Engineer: The target is a DUF1878 domain-containing protein from Priestia koreensis.

Target sequence: MEPLEARVRRLEYYIELALDANGVHKKPFFEMVIQHELEKEEVAAIYKLCEEVYERYVQQKKEGLVNYMPLLTHFVGMLNIKLPPHQTIQALWEQGMYTDLMKELFMLSSQVRG

Starting antibody Fv: VH: QVQLVQSGAEVKKPGSSVKVSCKASGGTSIFYIISWVRQAPGQGLEWMGSILLFNGATNYAQKFQGRVTITADESTSTAYMELSSLRSEDTAVYYCARGVSGRFDHWGQGTLVTVSS VL: DIQMTQSPSSVSASVGDRVTITCRASQGGLIYYNWYQQKPGKAPKLLIYAISKLQSGVPSRFSGSGSGTDFTLTISSLQPEDFATYYCQQYDFHLTFGQGTKVEIK

Backbone model:
Amino acid sequence: MEPLEARVRRLEYYIELALDANGVHKKPFFEMVIQHELEKEEVAAIYKLCEEVYERYVQQKKEGLVNYMPLLTHFVGMLNIKLPPHQTIQALWEQGMYTDLMKELFMLSSQVRG
Amino acid sequence: QVQLVQSGAEVKKPGSSVKVSCKASGGTSIFYIISWVRQAPGQGLEWMGSILLFNGATNYAQKFQGRVTITADESTSTAYMELSSLRSEDTAVYYCARGVSGRFDHWGQGTLVTVSS
Amino acid sequence: DIQMTQSPSSVSASVGDRVTITCRASQGGLIYYNWYQQKPGKAPKLLIYAISKLQSGVPSRFSGSGSGTDFTLTISSLQPEDFATYYCQQYDFHLTFGQGTKVEIK
């Protein structure tokens, strides 16, 4: 029976090989998940957050409401503390996840200084 | 460990403005919100607004829109709440709180603002 | 905005009693709910977050539960330091607190 630590080291090496082979740089949000050591449940919570904000975004658009600042403040206030908000928004956008929403949040997170 | 320290109590006349400060210390992240919550004597908690320290973005409660201005100095990790056109009904303790991962995990000690003629 | 209604407004109880406080949201959904304790002259203190998760350093006699629009804070065996006012909070795009429940010595 293989010791747990030896199995972990082997799997870490396989992951390194797999990332190299698949060009992980094209998946910037997954790269952040790995880099910041997020667990599966933490990632699932981020997806649930994105879904919640996206549903509110779609509803606001249907109603003609254009102030999206509450969406940004909610996203930041709910986001896992391990992740920097601006870079996370950019990574989700670049990976093609919730693209319309993430573009809006990126612009808002980039511009405001007060 | 995180600590929020607020400025001292103030006595104001109706029609004037008040500016309360909230300095965050003991943490390494600036990726959270600071919220302002007030409590009138004998009453419950009322959210006024929030600010993102890292870029100054704000979100205000509708009730206070137009009267409240929340600002931040990222370099000193200090948030400010300014409430204008004060009335006697604005007499309250004003708290700041740190919002992280969907909760207020740390609160300031509170600042009593008394509005009287 | 969502309204949060707590009941009861006050509870008169003895040390060792089980105390239950309820909170009802005006509309349901995927809404994040928290509970805070506040003692006179002090800032609120976080007890429970995400409906049922216990904040670090909070005694296990505190628990939270609920679904839909109905949420409950339970103190399984009331202690002298638990006499305080308790607030539920919905953490949404605009934040809302319940009106509070005062737990008093009987």

Analyst: Every structure and outcome here is a prediction, with no experimental measurement behind it.

Engineer: Numbering each chain sequentially, what does heavy S101V do in the first trial?

Analyst: It is expected to reduce affinity sharply. Heavy Ser101, in CDR-H3, shares a backbone hydrogen bond with target Gly77, and the variant has no reliable pose. Valine's branched side chain may disturb that close approach.

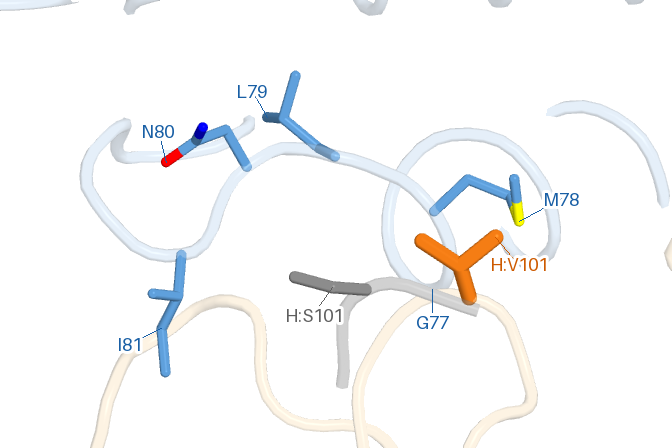
Heavy S101V overlaid on the earlier pose near target Gly77 to Ile81, with the old side chain gray, the new one orange and target residues blue. The close-ups each come from a single predicted structure, whose polar contacts are dashed; the text counts only contacts that most of the models share.

Engineer: What about heavy N55L with light L30G?

Analyst: The pair badly underperforms in silico. Heavy Asn55 in CDR-H2 grazes target Leu72, Leu108, Ser109 and Arg113, while light Leu30 in CDR-L1 brushes target Glu52. The variant cannot be placed confidently, and such faint contacts don't explain why.

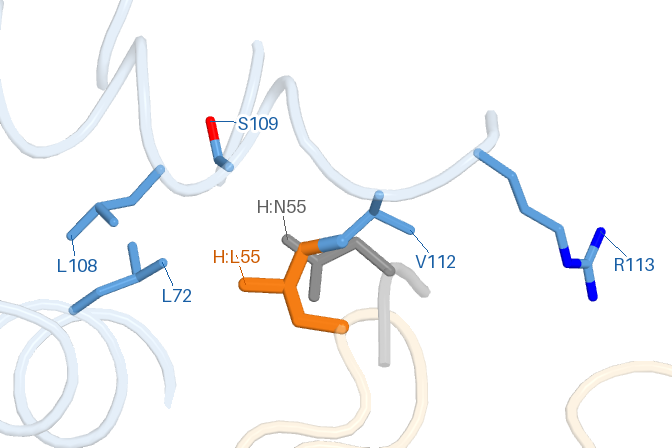
Heavy N55L near target Leu108, Ser109 and Arg113.

Engineer: And heavy F31W, in CDR-H1?

Analyst: Predicted affinity is about unchanged, so the starting design remains the incumbent. Phenylalanine rests on target Pro84 and Pro85, tryptophan on Pro85 and His86, apparently an even trade.

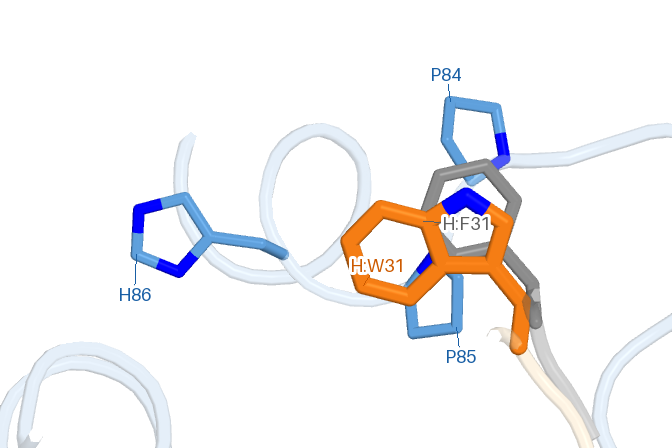
Heavy F31W beside target Pro84, Pro85 and His86.

Engineer: How do light Y91M and F93L fare together?

Analyst: They are predicted to stabilize the complex, and both enter the incumbent. In CDR-L3, light Met91 lies against target Met78, as tyrosine did. Light Leu93 keeps target Arg56 and His74 but exchanges Val53 and Leu71 for Pro70. Slimmer hydrophobic side chains may fit these helices better, though neither swap is isolated.

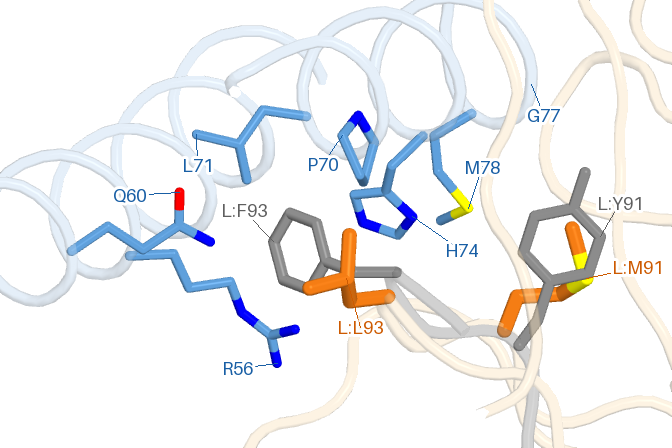
Light F93L and Y91M near target Arg56, Pro70, His74 and Met78.

Engineer: What follows from light Y32W and L93Y?

Analyst: Together they are expected to reduce affinity. Light Trp32 still meets target Met78. Light Tyr93 hydrogen-bonds to the backbone of target Glu52 and touches Leu71 instead of Pro70. Elsewhere, target Thr73 gains packing from heavy Leu52 but loses a hydrogen bond to heavy Ala57's backbone, so the larger rings may shift the fit.

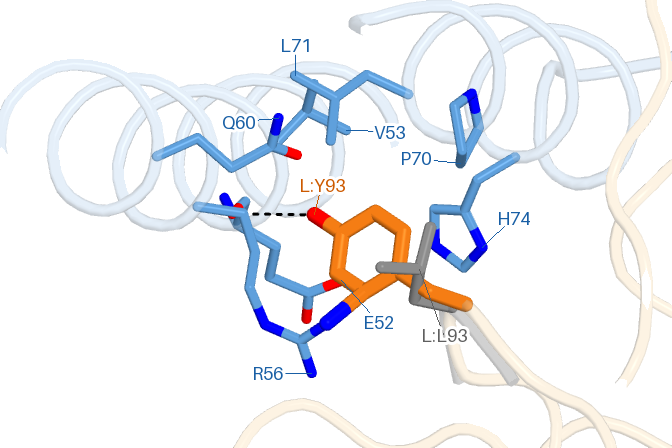
Light L93Y among target Glu52, Arg56, Leu71 and His74.

Engineer: Suppose heavy N55L comes alone.

Analyst: It is predicted to destabilize the complex greatly. In this incumbent, heavy Asn55 hydrogen-bonds to the backbone of target Leu108. Leucine's side chain cannot, and meets target Val112 instead. Heavy Ser101 also loses a backbone bond to target Leu79. In this setting, the new packing seems too little compensation.

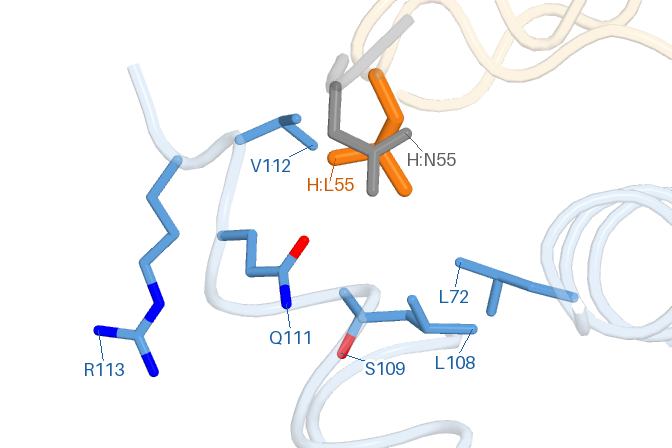
Heavy N55L near target Leu108 and Val112.

Engineer: How does light L30T compare?

Analyst: It roughly ties the incumbent in silico and is not kept. Leucine has no lasting target contact, and threonine only skims target Glu52. Light Ile31 loses its packing against target Lys48, at little apparent cost.

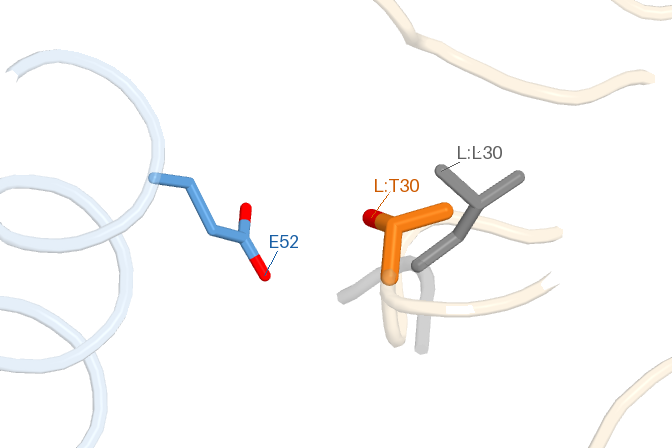
Light L30T beside target Glu52.

Engineer: Take heavy F54I with light Y33L, M91Y and L93F.

Analyst: That set is expected to reduce affinity steeply, and no dependable pose emerges. It removes heavy Phe54's ring from target Ser109, reverses both accepted CDR-L3 swaps, and replaces light Tyr33, which has no persistent target contact. This trial cannot separate their effects.

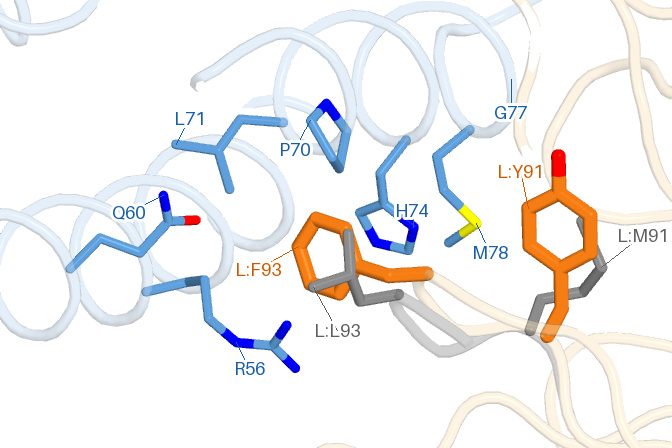
Light L93F and M91Y near target Arg56, His74 and Met78.

Engineer: What of heavy N55F, G56E, T58D and N59Y, all in CDR-H2?

Analyst: In silico they underperform by a wide margin, leaving the pose uncertain. Heavy Asn55 had bonded to target Leu108, and heavy Asn59 lay against target Pro70 and Thr73. The other two positions made only glancing contacts. Two new rings and two negative charges may be more than this loop accommodates.

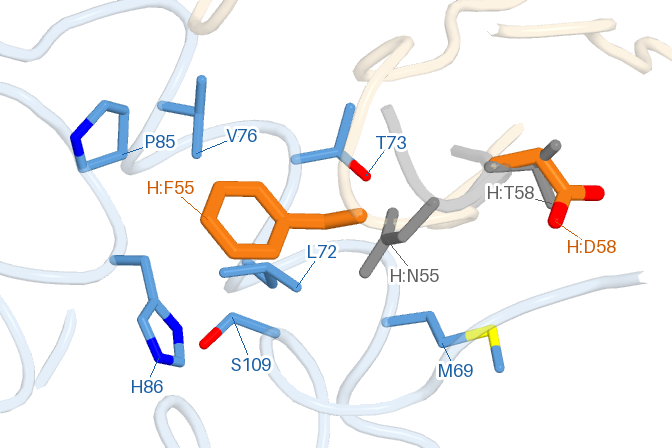
Heavy N55F and T58D overlaid on the earlier pose near target Met69, Leu72 and Thr73.

Engineer: And heavy N55T with light G29P, I31F and L93K?

Analyst: These are predicted to destabilize the complex severely, with no trustworthy pose. They alter heavy Asn55's link to target Leu108 and both light residues near target Lys48, Gly29 and Ile31. Light Lys93 could also repel target Arg56, but no single cause is established.

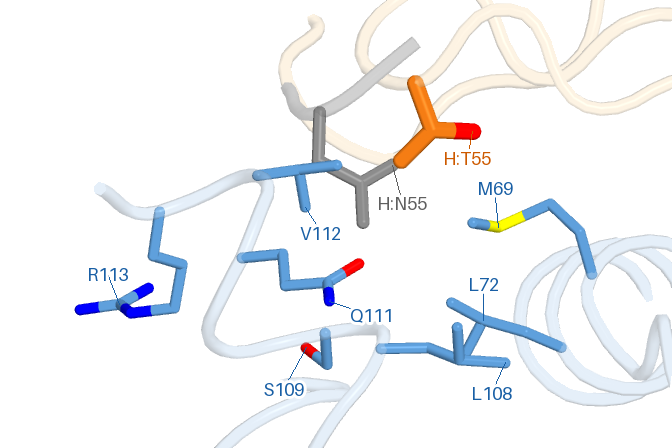
Heavy N55T near target Leu108, Ser109 and Val112.

Engineer: What happens with heavy I33Q, I51N and T58F plus light Y32F?

Analyst: The variant underperforms heavily in silico and finds no convincing placement. Heavy Ile33 had packed against target Thr73 and Gly77, and light Tyr32 against target Met78, while heavy Ile51 and Thr58 scarcely reached the target. Making two isoleucines polar may weaken packing at the interface or within the antibody.

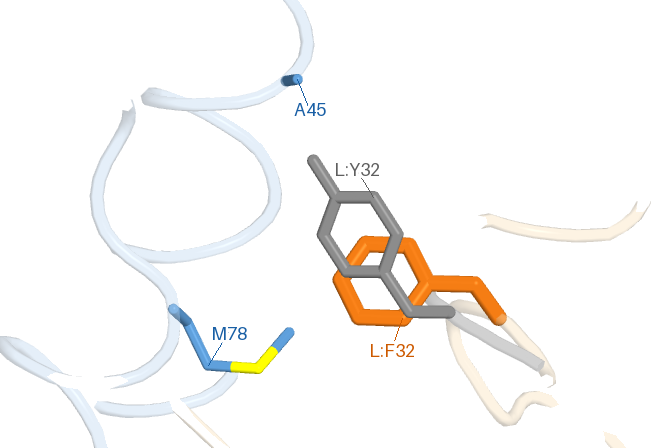
Light Y32F overlaid on the earlier pose near target Ala45 and Met78.

Engineer: How about heavy G56Q and light M91E?

Analyst: They are expected to reduce affinity greatly, and the pose is unresolved. Heavy Gly56 only brushes target Arg113, whereas light Met91 sits against target Met78. A charge on that hydrophobic patch is a plausible cost, as is losing glycine's flexibility.

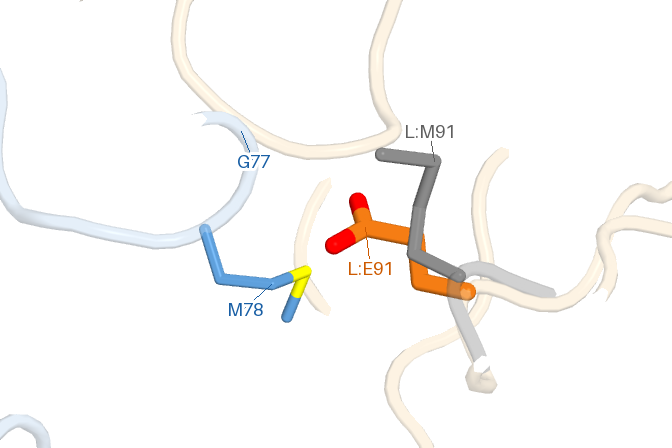
Light M91E overlaid on the earlier pose beside target Gly77 and Met78.

Engineer: What does heavy G102Y do?

Analyst: It is predicted to destabilize the complex strongly. Heavy Gly102 bonds backbone to backbone with target Gly77, and tyrosine yields no credible pose. There is probably no room for a ring where the chains come so close.

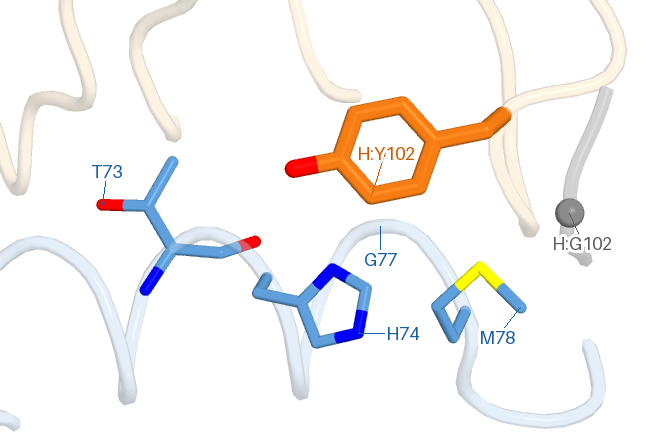
Heavy G102Y overlaid on the earlier pose near target His74, Gly77 and Met78.

Engineer: And heavy F54I by itself?

Analyst: It drastically underperforms in silico. Phenylalanine lies against target Ser109, while the isoleucine variant cannot be reliably positioned. A branched side chain seems a poor substitute for the flat ring, which could also account for the earlier combination containing this swap.

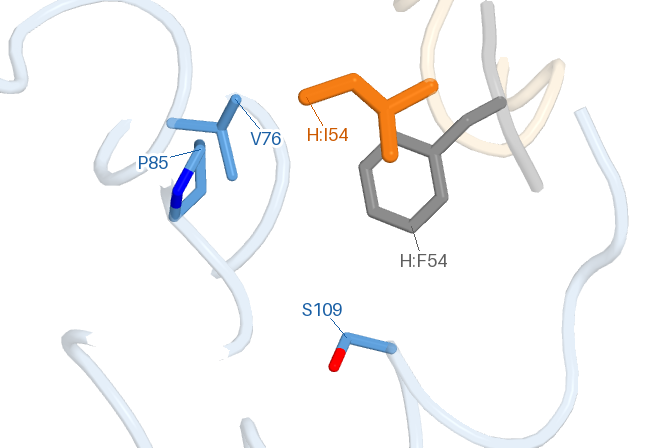
Heavy F54I near target Val76, Pro85 and Ser109.

Engineer: Where does heavy I33V land?

Analyst: It is expected to enhance affinity and joins the incumbent. This CDR-H1 position keeps target Gly77 and shifts its other contact from Thr73 to Val76. Valine stays hydrophobic but is one carbon smaller, which may let the helix settle more comfortably.

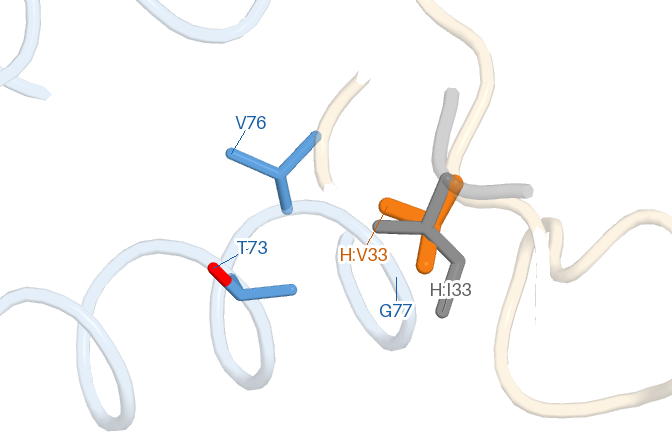
Heavy I33V beside target Thr73, Val76 and Gly77.

Engineer: What comes of heavy F31W, N55L and G99F with light L30G?

Analyst: The combination outperforms the incumbent in silico, and all four carry forward. Heavy Trp31 keeps target Pro85 and adds Val76, His86, Ser109 and Val112. Heavy Leu55 gives up the bond to target Leu108 for packing against Met69, Gln111 and Val112. Heavy Phe99 covers target Gly77 and Met78, where glycine hardly touched. Light Gly30 grazes target Lys48 and Glu52, and light Ile31 loses its packing on that lysine.

Elsewhere, heavy Ile30 gains target Val112 and Gly114, and heavy Glu74 forms a salt bridge with target Arg113. Since F31W alone is neutral and N55L alone very unfavorable, the gain probably depends on context, perhaps a shared hydrophobic patch around target Val112. G99F is never isolated.

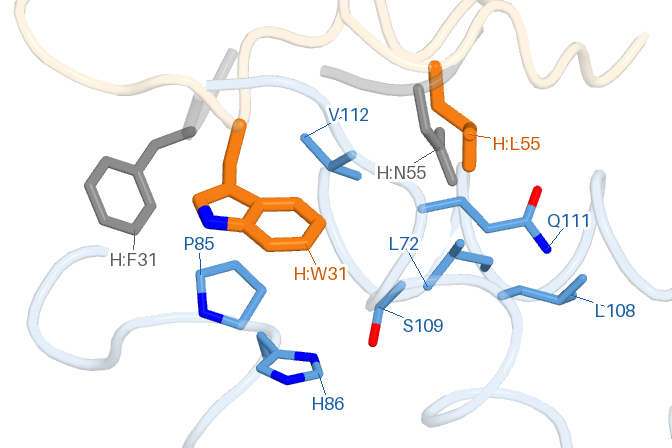
Heavy N55L and F31W near target Pro85, His86, Gln111 and Val112.

Engineer: How do heavy L55I and T58D fare?

Analyst: They are expected to reduce affinity, so the incumbent stays. Heavy Ile55 meets target Ser109 in place of leucine's broader patch, while heavy position 58 still only skims target Met69, Pro70 and Thr73. Light Asp92 gains a backbone bond to target His74, but heavy Ile30, light Ile31 and light Tyr32 lose target Gly114, Ala45 and Glu52, respectively. Either the altered branching or the added charge could be responsible.

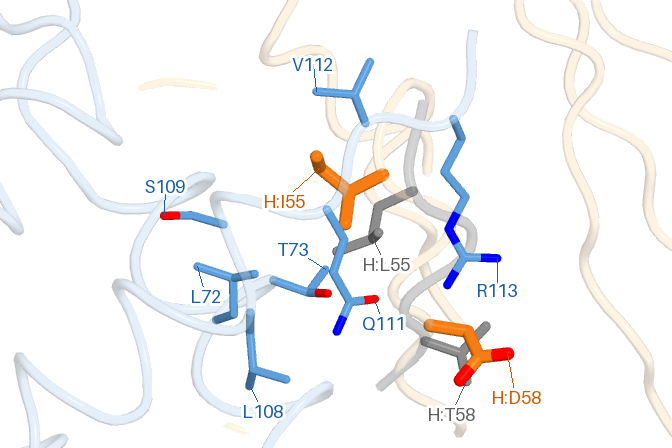
Heavy L55I and T58D near target Thr73, Ser109 and Val112.

Engineer: Which design is best overall?

Analyst: The one carrying heavy F31W, I33V, N55L and G99F with light L30G, Y91M and F93L. It far outperforms the start in silico, and its interface is confidently predicted.

Final design: VH: QVQLVQSGAEVKKPGSSVKVSCKASGGTSIWYVISWVRQAPGQGLEWMGSILLFLGATNYAQKFQGRVTITADESTSTAYMELSSLRSEDTAVYYCARFVSGRFDHWGQGTLVTVSS VL: DIQMTQSPSSVSASVGDRVTITCRASQGGGIYYNWYQQKPGKAPKLLIYAISKLQSGVPSRFSGSGSGTDFTLTISSLQPEDFATYYCQQMDLHLTFGQGTKVEIK

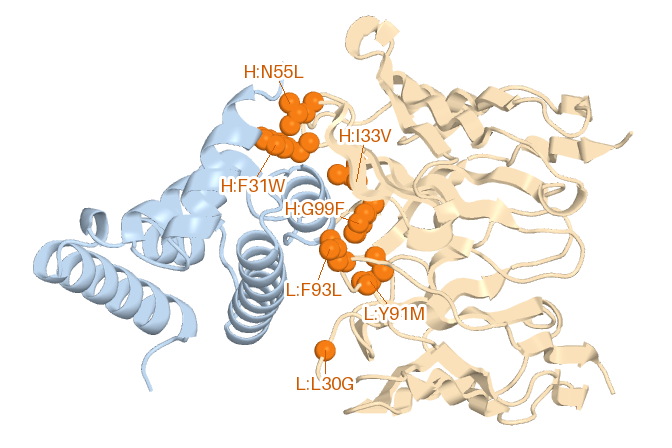
The final complex, with the target pale blue, the binder pale orange and side chains that differ from the start as orange spheres.

Engineer: So what does this target want from a binder?

Analyst: The predictions favor backbone hydrogen bonds to target Gly77 from small residues, heavy Ser101 and Gly102, surrounded by hydrophobic packing from target Met69 to Ile81. That means a compact valine at heavy 33, a ring at heavy 54, and the nonaromatic pair light Met91 and Leu93. Heavy Trp31, Leu55 and Phe99 are favored as a group, alongside light Gly30, broadening the contact around target Val112. At the edges, modelled salt bridges join heavy Glu74, light Lys53 and light Asp92 to target Arg113, Glu41 and Arg56, respectively.

The predictions disfavor valine at heavy 101, a ring at heavy 102, isoleucine at heavy 54, and leucine at heavy 55 without its accompanying swaps. Less certainly, because those swaps come in combinations, they also argue against a polar residue at heavy 33 and charges at light 91 or 93.